Q: An aspartate stands out beside a patch of alanines and leucines on the target, a DUF465 domain-containing protein from Alphaproteobacteria.

The target sequence is: MNARSDISMKTDEVLRVELEVFRREHADLDAAISALQERSAADQLTLQRLKKQKLLLKDKIAQIEDRLTPDIIA

The starting nanobody is: QVQLQESGGGVVGPGGSLRLACAFSGRTSSIENIAWFRQTPGEERDFVAAINMEDDSTSYGDFVEGRFTITRDNAKNTVNLQMNFLKPEDTADYYCAAIVLLPSGRYLVYWGQGTQVTVSS

Predicted complex (target, then binder):
């Protein structure tokens, strides 16, 4: 039984594909956030949602990076 | 899905003007914002201008300093960027982007292929 959101249950090959997709998605959200930072009233809720989505995605990226290229620097 | 195509780029002298167009098609009712970005080689994309597709409110990057105007033509499904008083520093590839809200509540960004603007000294 595979849980697609469970990083420990996926192969490194699957995780590398997901990492590439998530990194692109994260960069796209950065672009969208920059477009709305001038704070038009109509975009303020959108801006909050974009920032939340970006934060969640950053957490996923960090988890995959740690699995694929663990840095054990003491 | 949304398709975007930029046009109107070219070569112009300092102080000149260009008008860029972004034609969009596909699931256009899901587009919340259309934005323009620019990119020079080796740098990240810089925000230029955006228009909200619900209320036509607009925003601009600081470097624009009132020289560019973003407008919408609903009949042609286009968003235009009028660029006046162009400087050599405005030389870049210009991209339009669509910020789309999915029914799931997640956002996606669609990009055009870009159009080159060159302001020769």
């Amino acid at each position: 039984m595979n849980a697609r959101s469970d990083i420990s249950m996926k192969t490194d090959e699957v995780l590398r594909v997901e990492l590439e997709v998530f990194r692109r998605e994260h960069a796209d959200l950065d672009a969208a956030i920059s477009a709305l930072q001038e704070r038009s009233a109509a975009d303020q809720l959108t801006l909050q949602r974009l920032k939340k989505q970006k934060l969640l995605l950053k957490d996923k990226i960090a988890q995959i990076e740690d699995r694929l290229t663990p840095d054990i620097i003491a | 899905q949304v398709q975007l195509q930029e046009s109107g780029g070219g070569v112009v002298g300092p102080g000149g003007s260009l008008r860029l167009a972004c034609a969009f098609s596909g699931r256009t009712s899901s587009i919340e914002n259309i934005a323009w970005f620019r990119q020079t080689p080796g740098e990240e994309r810089d925000f230029v201008a955006a228009i909200n597709m619900e209320d036509d409110s607009t925003s601009y990057g600081d470097f624009v300093e009132g020289r560019f105007t973003i407008t919408r033509d609903n009949a042609k499904n286009t968003v235009n960027l009028q660029m006046n008083f162009l400087k050599p520093e405005d030389t870049a590839d210009y991209y339009c982007a669509a910020i789309v809200l999915l029914p799931s509540g997640r956002y996606l960004v669609y990009w055009g292929q870009g159009t080159q603007v060159t302001v020769s000294s």

How do they meet?

A: Every structure and binding outcome here is computed, with nothing measured experimentally. Numbering is sequential along each chain, not by an antibody scheme. That aspartate, target D43, hydrogen-bonds to binder N52 in CDR2. Binder F37, F47 and I99 cover target A31, A35 and A32 respectively, while binder V109 and W111 meet target D28. In CDR3, Y107 lies against target T46, R49 and L50.

Q: With the binder replacements A35->Y, N52->R, R106->L and V109->Y, would you call the design stronger or weaker?

A: Much weaker, by prediction. In the baseline, the best design so far, binder N52 bonds to target D43, R106 forms a salt bridge with target E25, and V109 rests on target D28. Binder A35, in CDR1, only grazes the target's own A35. The variant has no reliable pose, and the blame cannot be divided among its replacements.

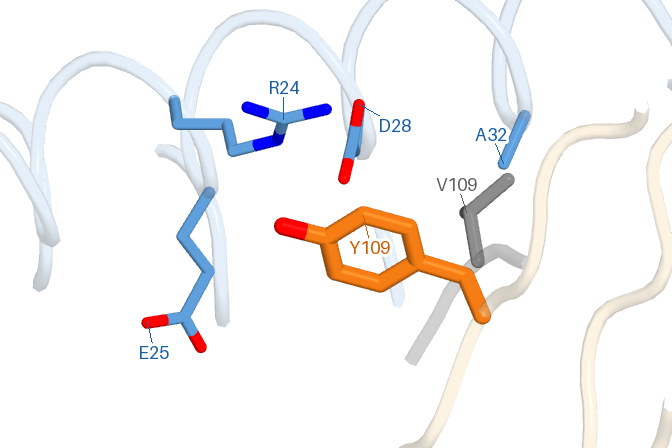
V109->Y is overlaid on the baseline pose, with the old side chain gray, the new one orange, and target R24, E25, D28 and A32 blue. Each close-up shows one of several predicted models, with close polar atoms joined by dashes; the text counts only contacts that most of the models share.

Q: Hypothetically, would N33->E in CDR1 make binding worse or better?

A: Far worse, in the prediction. Binder N33 lightly brushes target L36 and D43, and with glutamate there no dependable binding arrangement emerges. A likely reason is that a negative charge now sits beside the target's aspartate.

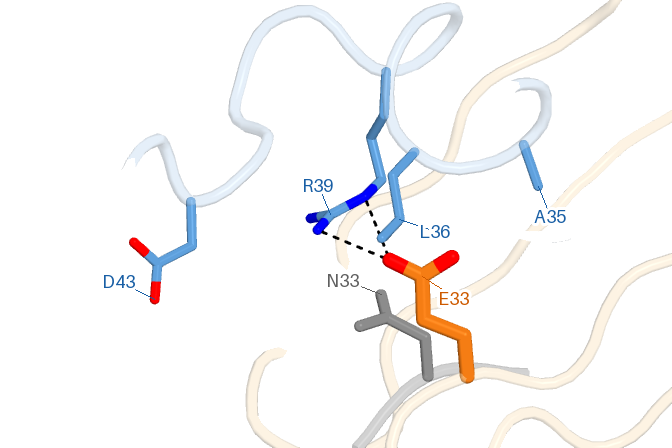
N33->E is shown with target A35, L36, R39 and D43.

Q: Should N33->Y go into an affinity-maturation round?

A: It is optional, as predicted binding seems unaffected. The tyrosine reaches much more surface than the asparagine, lying against target L36, R39, D43 and T46 and hydrogen-bonding to D43. Binder S59 gains a bond to target R39, but binder E32 loses its bond to target T46. The extra contact brings no net advantage, so N33 stays.

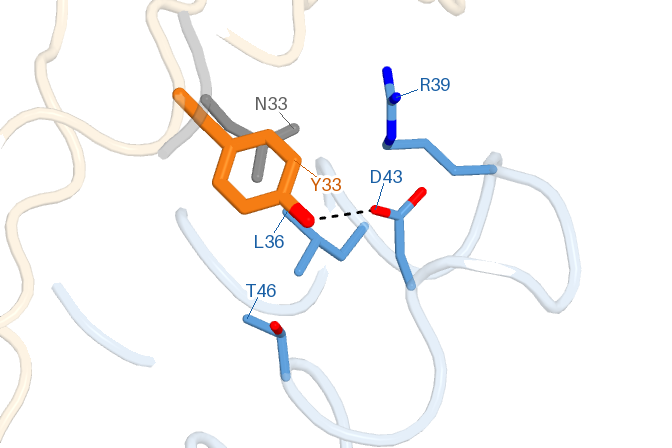
N33->Y is shown with target L36, R39, D43 and T46.

Q: Is S57->D in CDR2 an upgrade or a downgrade?

A: Neither; it is a predicted sideways move. Binder S57 has no lasting contact, whereas the aspartate makes a backbone hydrogen bond with target R39 and bonds to target S40. Binder N33 and S59 also gain bonds to target R39. However, the new carboxylate lies near target D43, and repulsion may cancel the gains. The baseline keeps its serine.

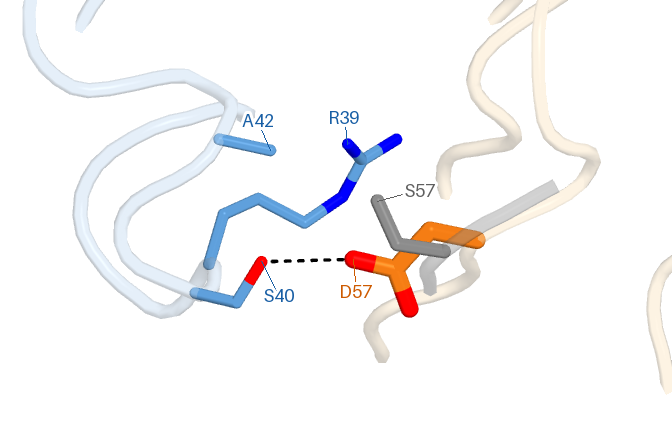
S57->D appears beside target R39, S40 and A42.

Q: Is there any binding benefit from I99->T in CDR3?

A: None; it is a large predicted liability. Binder I99 covers target A32, and the threonine variant cannot be placed with confidence. An alanine offers only a methyl group, so a smaller, more polar partner plausibly leaves it poorly covered.

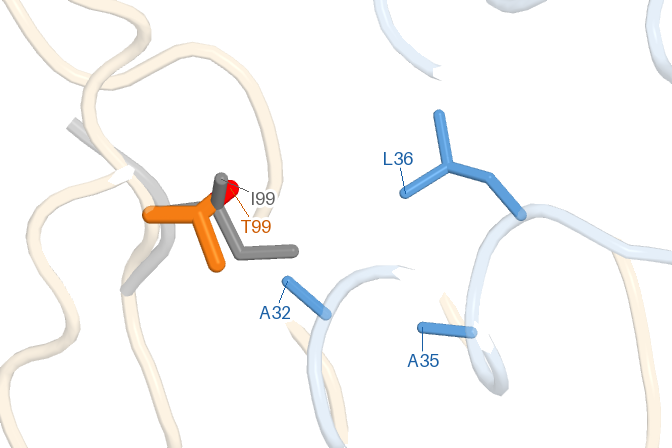
I99->T is overlaid on the baseline pose near target A32, A35 and L36.

Q: Would E32->R in CDR1 give a stronger or weaker binder?

A: Stronger, by prediction, and this design becomes the baseline. Binder E32 hydrogen-bonds to target T46, while the arginine has no persistent partner. Elsewhere, binder N33 settles against target L36, binder S59 meets target Q37, and binder D62 is no longer close to the like-charged target E38. The benefit may come from these adjustments or the changed charge, since no direct arginine contact explains it.

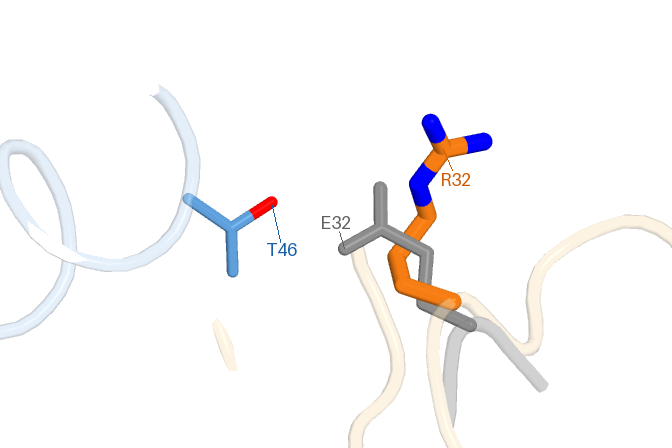
E32->R is shown with target T46.

Q: Would T58->S in CDR2 make binding worse or better?

A: Neither, as modelled. Both threonine and serine lack a stable target contact here, so the lost methyl group seems to matter little. Binder T58 stays.

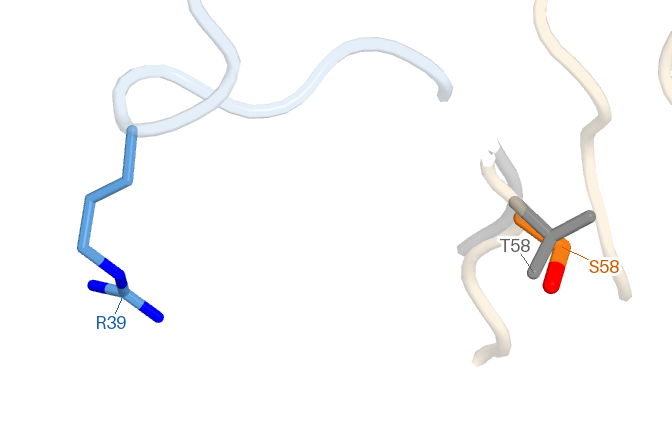
T58->S is shown with target R39.

Q: Does N52->K in CDR2 belong in a maturation round?

A: No; it seems to undermine predicted binding severely. The hydrogen bond to target D43 becomes a salt bridge, which looks attractive in isolation. But binder N33 loses both its packing against target L36 and its bond to D43, and binder Y107 leaves target R49, although binder F47 picks up target S34. The long lysine probably reaches the aspartate at its neighbours' expense.

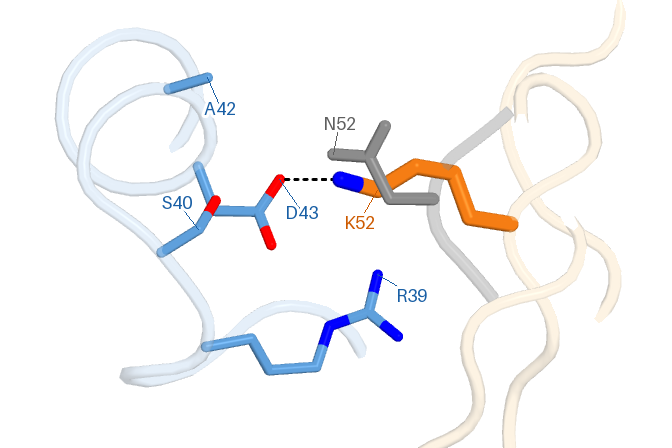
N52->K appears with target R39, S40, A42 and D43.

Q: Is the design with D55->N, T58->A, I99->W and Y107->L an upgrade or a downgrade?

A: A steep predicted downgrade, with no trustworthy pose. Binder D55 and T58 in CDR2 have no regular contacts to lose, so suspicion falls on CDR3. Tryptophan may crowd target A32, and leucine may fail to span target T46, R49 and L50 as the tyrosine does. Neither effect is isolated here.

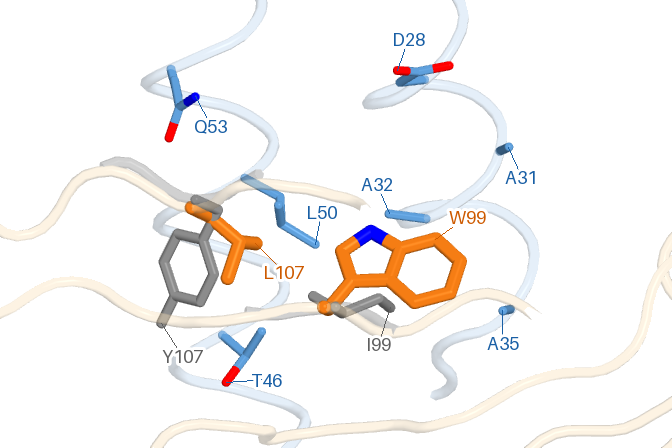
Y107->L and I99->W are overlaid on the baseline pose near target A31, A32, T46, L50 and Q53.

Q: Is there any benefit from combining S57->A, S59->P, I99->V and R106->T?

A: None; the set is a major predicted liability. In the baseline, binder S59 touches target Q37, I99 covers target A32, R106 pairs with target E25, and S57 has no fixed partner. No convincing complex emerges to show the new contacts. Proline could distort CDR2, and both CDR3 side chains shrink, so several causes are possible.

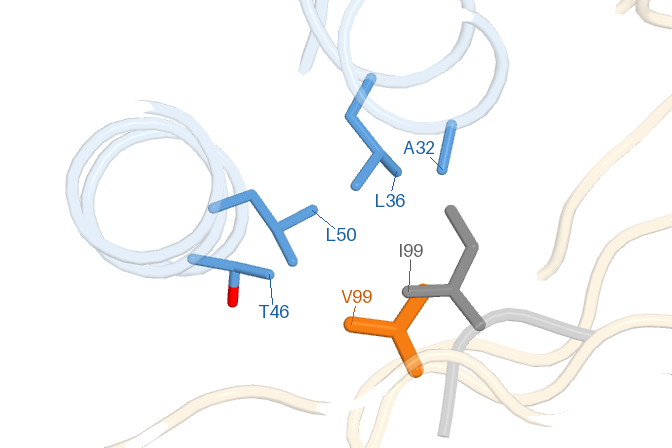
I99->V is shown with target A32, L36, T46 and L50.

Q: With I99->V alone, would you call the binder stronger or weaker?

A: Much weaker, as computed. Valine still touches target A32, but the binder shifts. Binder N33 and N52 both lose their bonds to target D43, and binder F47 comes off target A35. New contacts from binder N33 to target A35 and from binder F37 to target S34 do not compensate. Isoleucine's extra carbon apparently helps hold the wider interface in register.

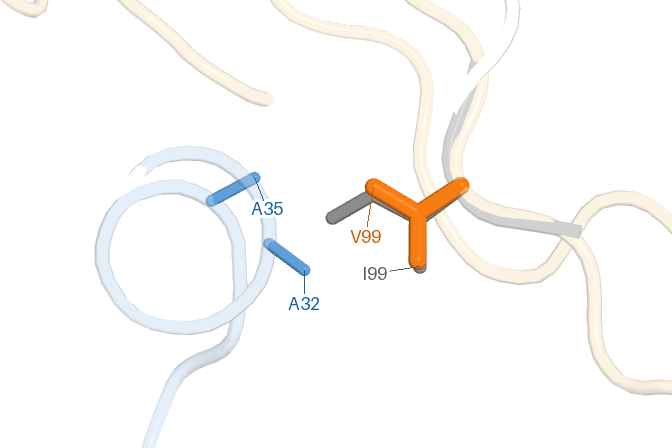
I99->V is shown near target A32 and A35, with the old binder superposed on the new pose.

Q: Would N33->K, E54->K, D56->G and L108->A together make binding worse or better?

A: Far worse, the prediction says, and the pose is unresolved. Of these binder positions, only N33 steadily engages the target, at L36 and D43; E54 and D56 in CDR2 and L108 in CDR3 do not. That makes N33->K a reasonable suspect, though the others could alter loop shape.

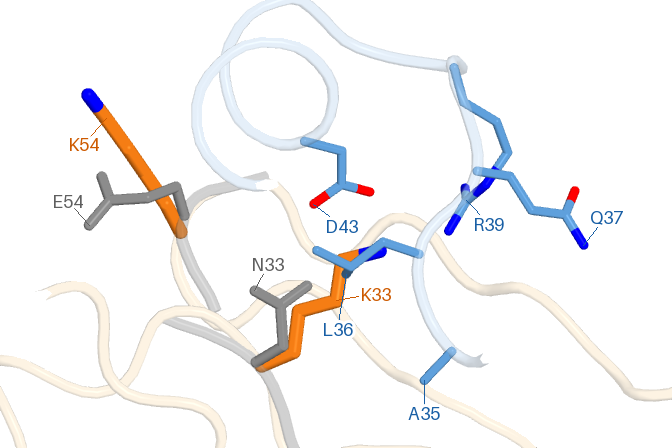
N33->K and E54->K are overlaid on the baseline pose near target L36, Q37, R39 and D43.

Q: Should R32->E, I34->V, M53->W and L102->G go into a maturation round?

A: No; they seem to reduce predicted binding. The restored glutamate regains its bond to target T46, and binder S59 trades target Q37 for R39. The other replacements, spread across the CDRs, have no sustained contact before or after. Undoing the favorable E32->R could account for the decline, but its share is uncertain.

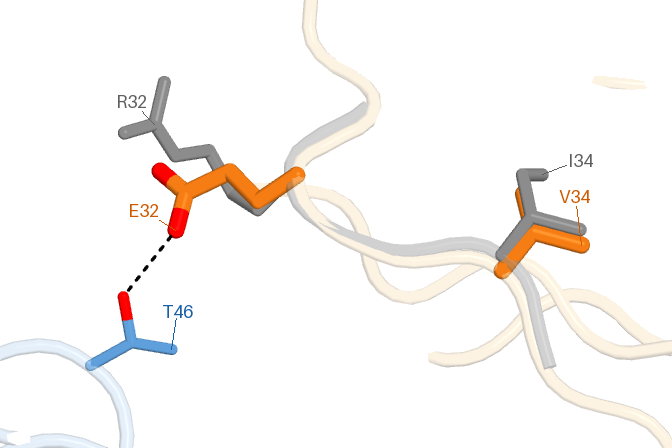
R32->E and I34->V are shown with target T46.

Q: Is S57->E in CDR2 an upgrade or a downgrade?

A: A predicted downgrade. Where serine has no consistent partner, glutamate makes a backbone hydrogen bond with target R39 and bonds to target S40, much as aspartate does. These contacts do not explain the loss. Neither acid improves on its baseline, perhaps because target D43 is nearby.

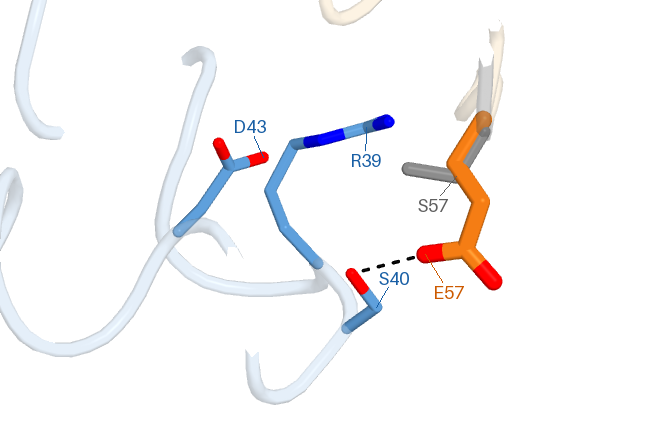
S57->E appears with target R39, S40 and D43.

Q: Does binding gain anything from N52->Y, S57->L, Y107->E and V109->T?

A: Nothing; they are expected to cost a great deal, and no credible pose results. Binder S57 has little to lose, but N52 bonds to target D43, Y107 spans target T46, R49 and L50, and V109 lies on target D28. A bulky ring at binder position 52 or a carboxylate beside target L50 could each be harmful.

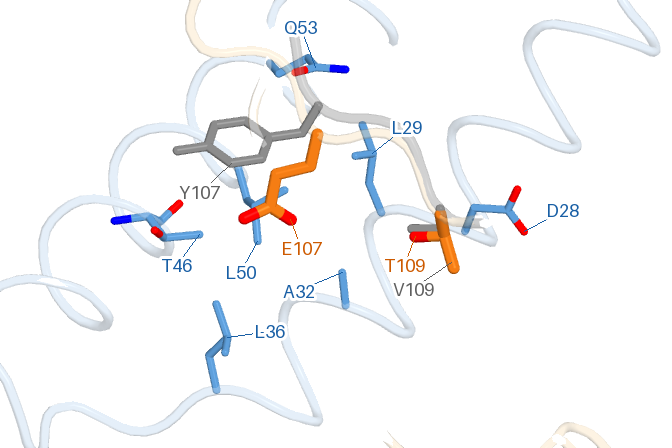
Y107->E and V109->T are overlaid on the baseline pose near target D28, T46, L50 and Q53.

Q: If D56->R, S59->N, V100->A and L108->R are made, is the result stronger or weaker?

A: Stronger, by prediction, and all four enter the baseline. In CDR2, N59 keeps serine's contact with target Q37 and adds hydrogen bonds to it and to the backbone of target A35. Binder A50 also closes onto target A35. An amide can both donate and accept hydrogen bonds, which may suit this polar edge. The other replaced positions make no enduring contact either way, but they raise the net positive charge, so N59 cannot take sole credit.

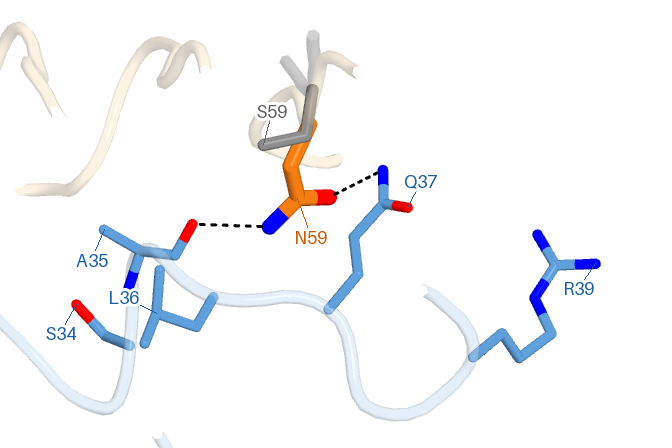
S59->N is shown with target S34, A35, L36, Q37 and R39.

Q: Would D55->F, T58->Q, N59->Y and R106->G make binding worse or better?

A: Far worse, as predicted. In the baseline's CDR2, D55 skims target A42, T58 has a backbone hydrogen bond with target Q37, and N59 bonds to target A35 and Q37. In CDR3, R106 leans on target Q53. The variant's placement is too uncertain to interpret, though losing the amide or loosening CDR3 with glycine might contribute.

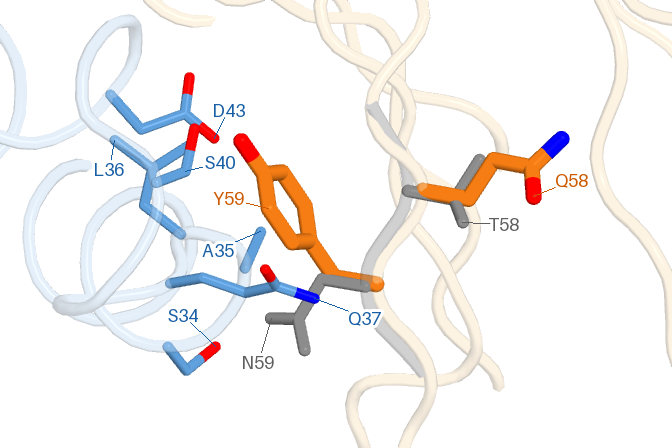
N59->Y and T58->Q are overlaid on the baseline pose near target A35, L36, Q37 and S40.

Q: Which design is best overall?

A: The one carrying E32->R, D56->R, S59->N, V100->A and L108->R. It is predicted to bind far better than the start, with a confidently modelled interface.

Its sequence is: QVQLQESGGGVVGPGGSLRLACAFSGRTSSIRNIAWFRQTPGEERDFVAAINMEDRSTNYGDFVEGRFTITRDNAKNTVNLQMNFLKPEDTADYYCAAIALLPSGRYRVYWGQGTQVTVSS

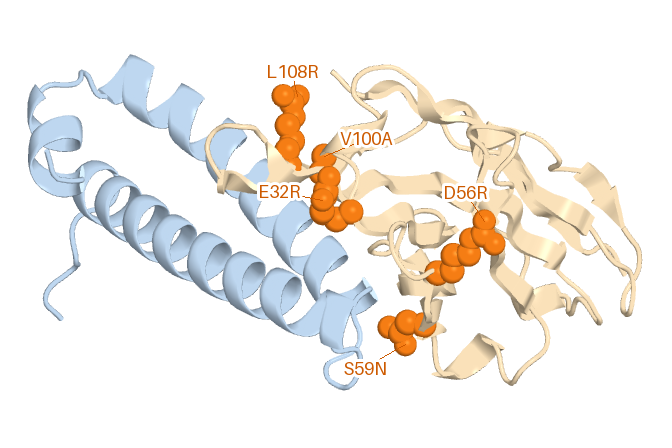
The whole final complex shows the target in pale blue and the binder in pale orange, with side chains that differ from the start as orange spheres.

Q: What does this target want from a binder?

A: The predictions favor hydrophobic cover for its helical alanines: binder F37 and W111 on target A31, F47 and A50 on target A35, and I99 on target A32. Around target D43 they favor compact, neutral amides at binder N33 and N52, with tyrosine tolerated at 33.

The favored design also has an amide at binder 59 for target A35 and Q37, and the broad aromatic Y107 across target T46, R49 and L50. Binder R106 and Y107 meet target Q53, while binder V109 and W111 hold target D28, although none of these is varied alone. Arginine is preferred to glutamate at binder 32.

The predictions argue against shrinking binder I99, lysine at 52, and glutamate at 33 or 57. Even a new salt bridge can accompany weaker predicted binding when the surrounding packing and hydrogen bonds give way.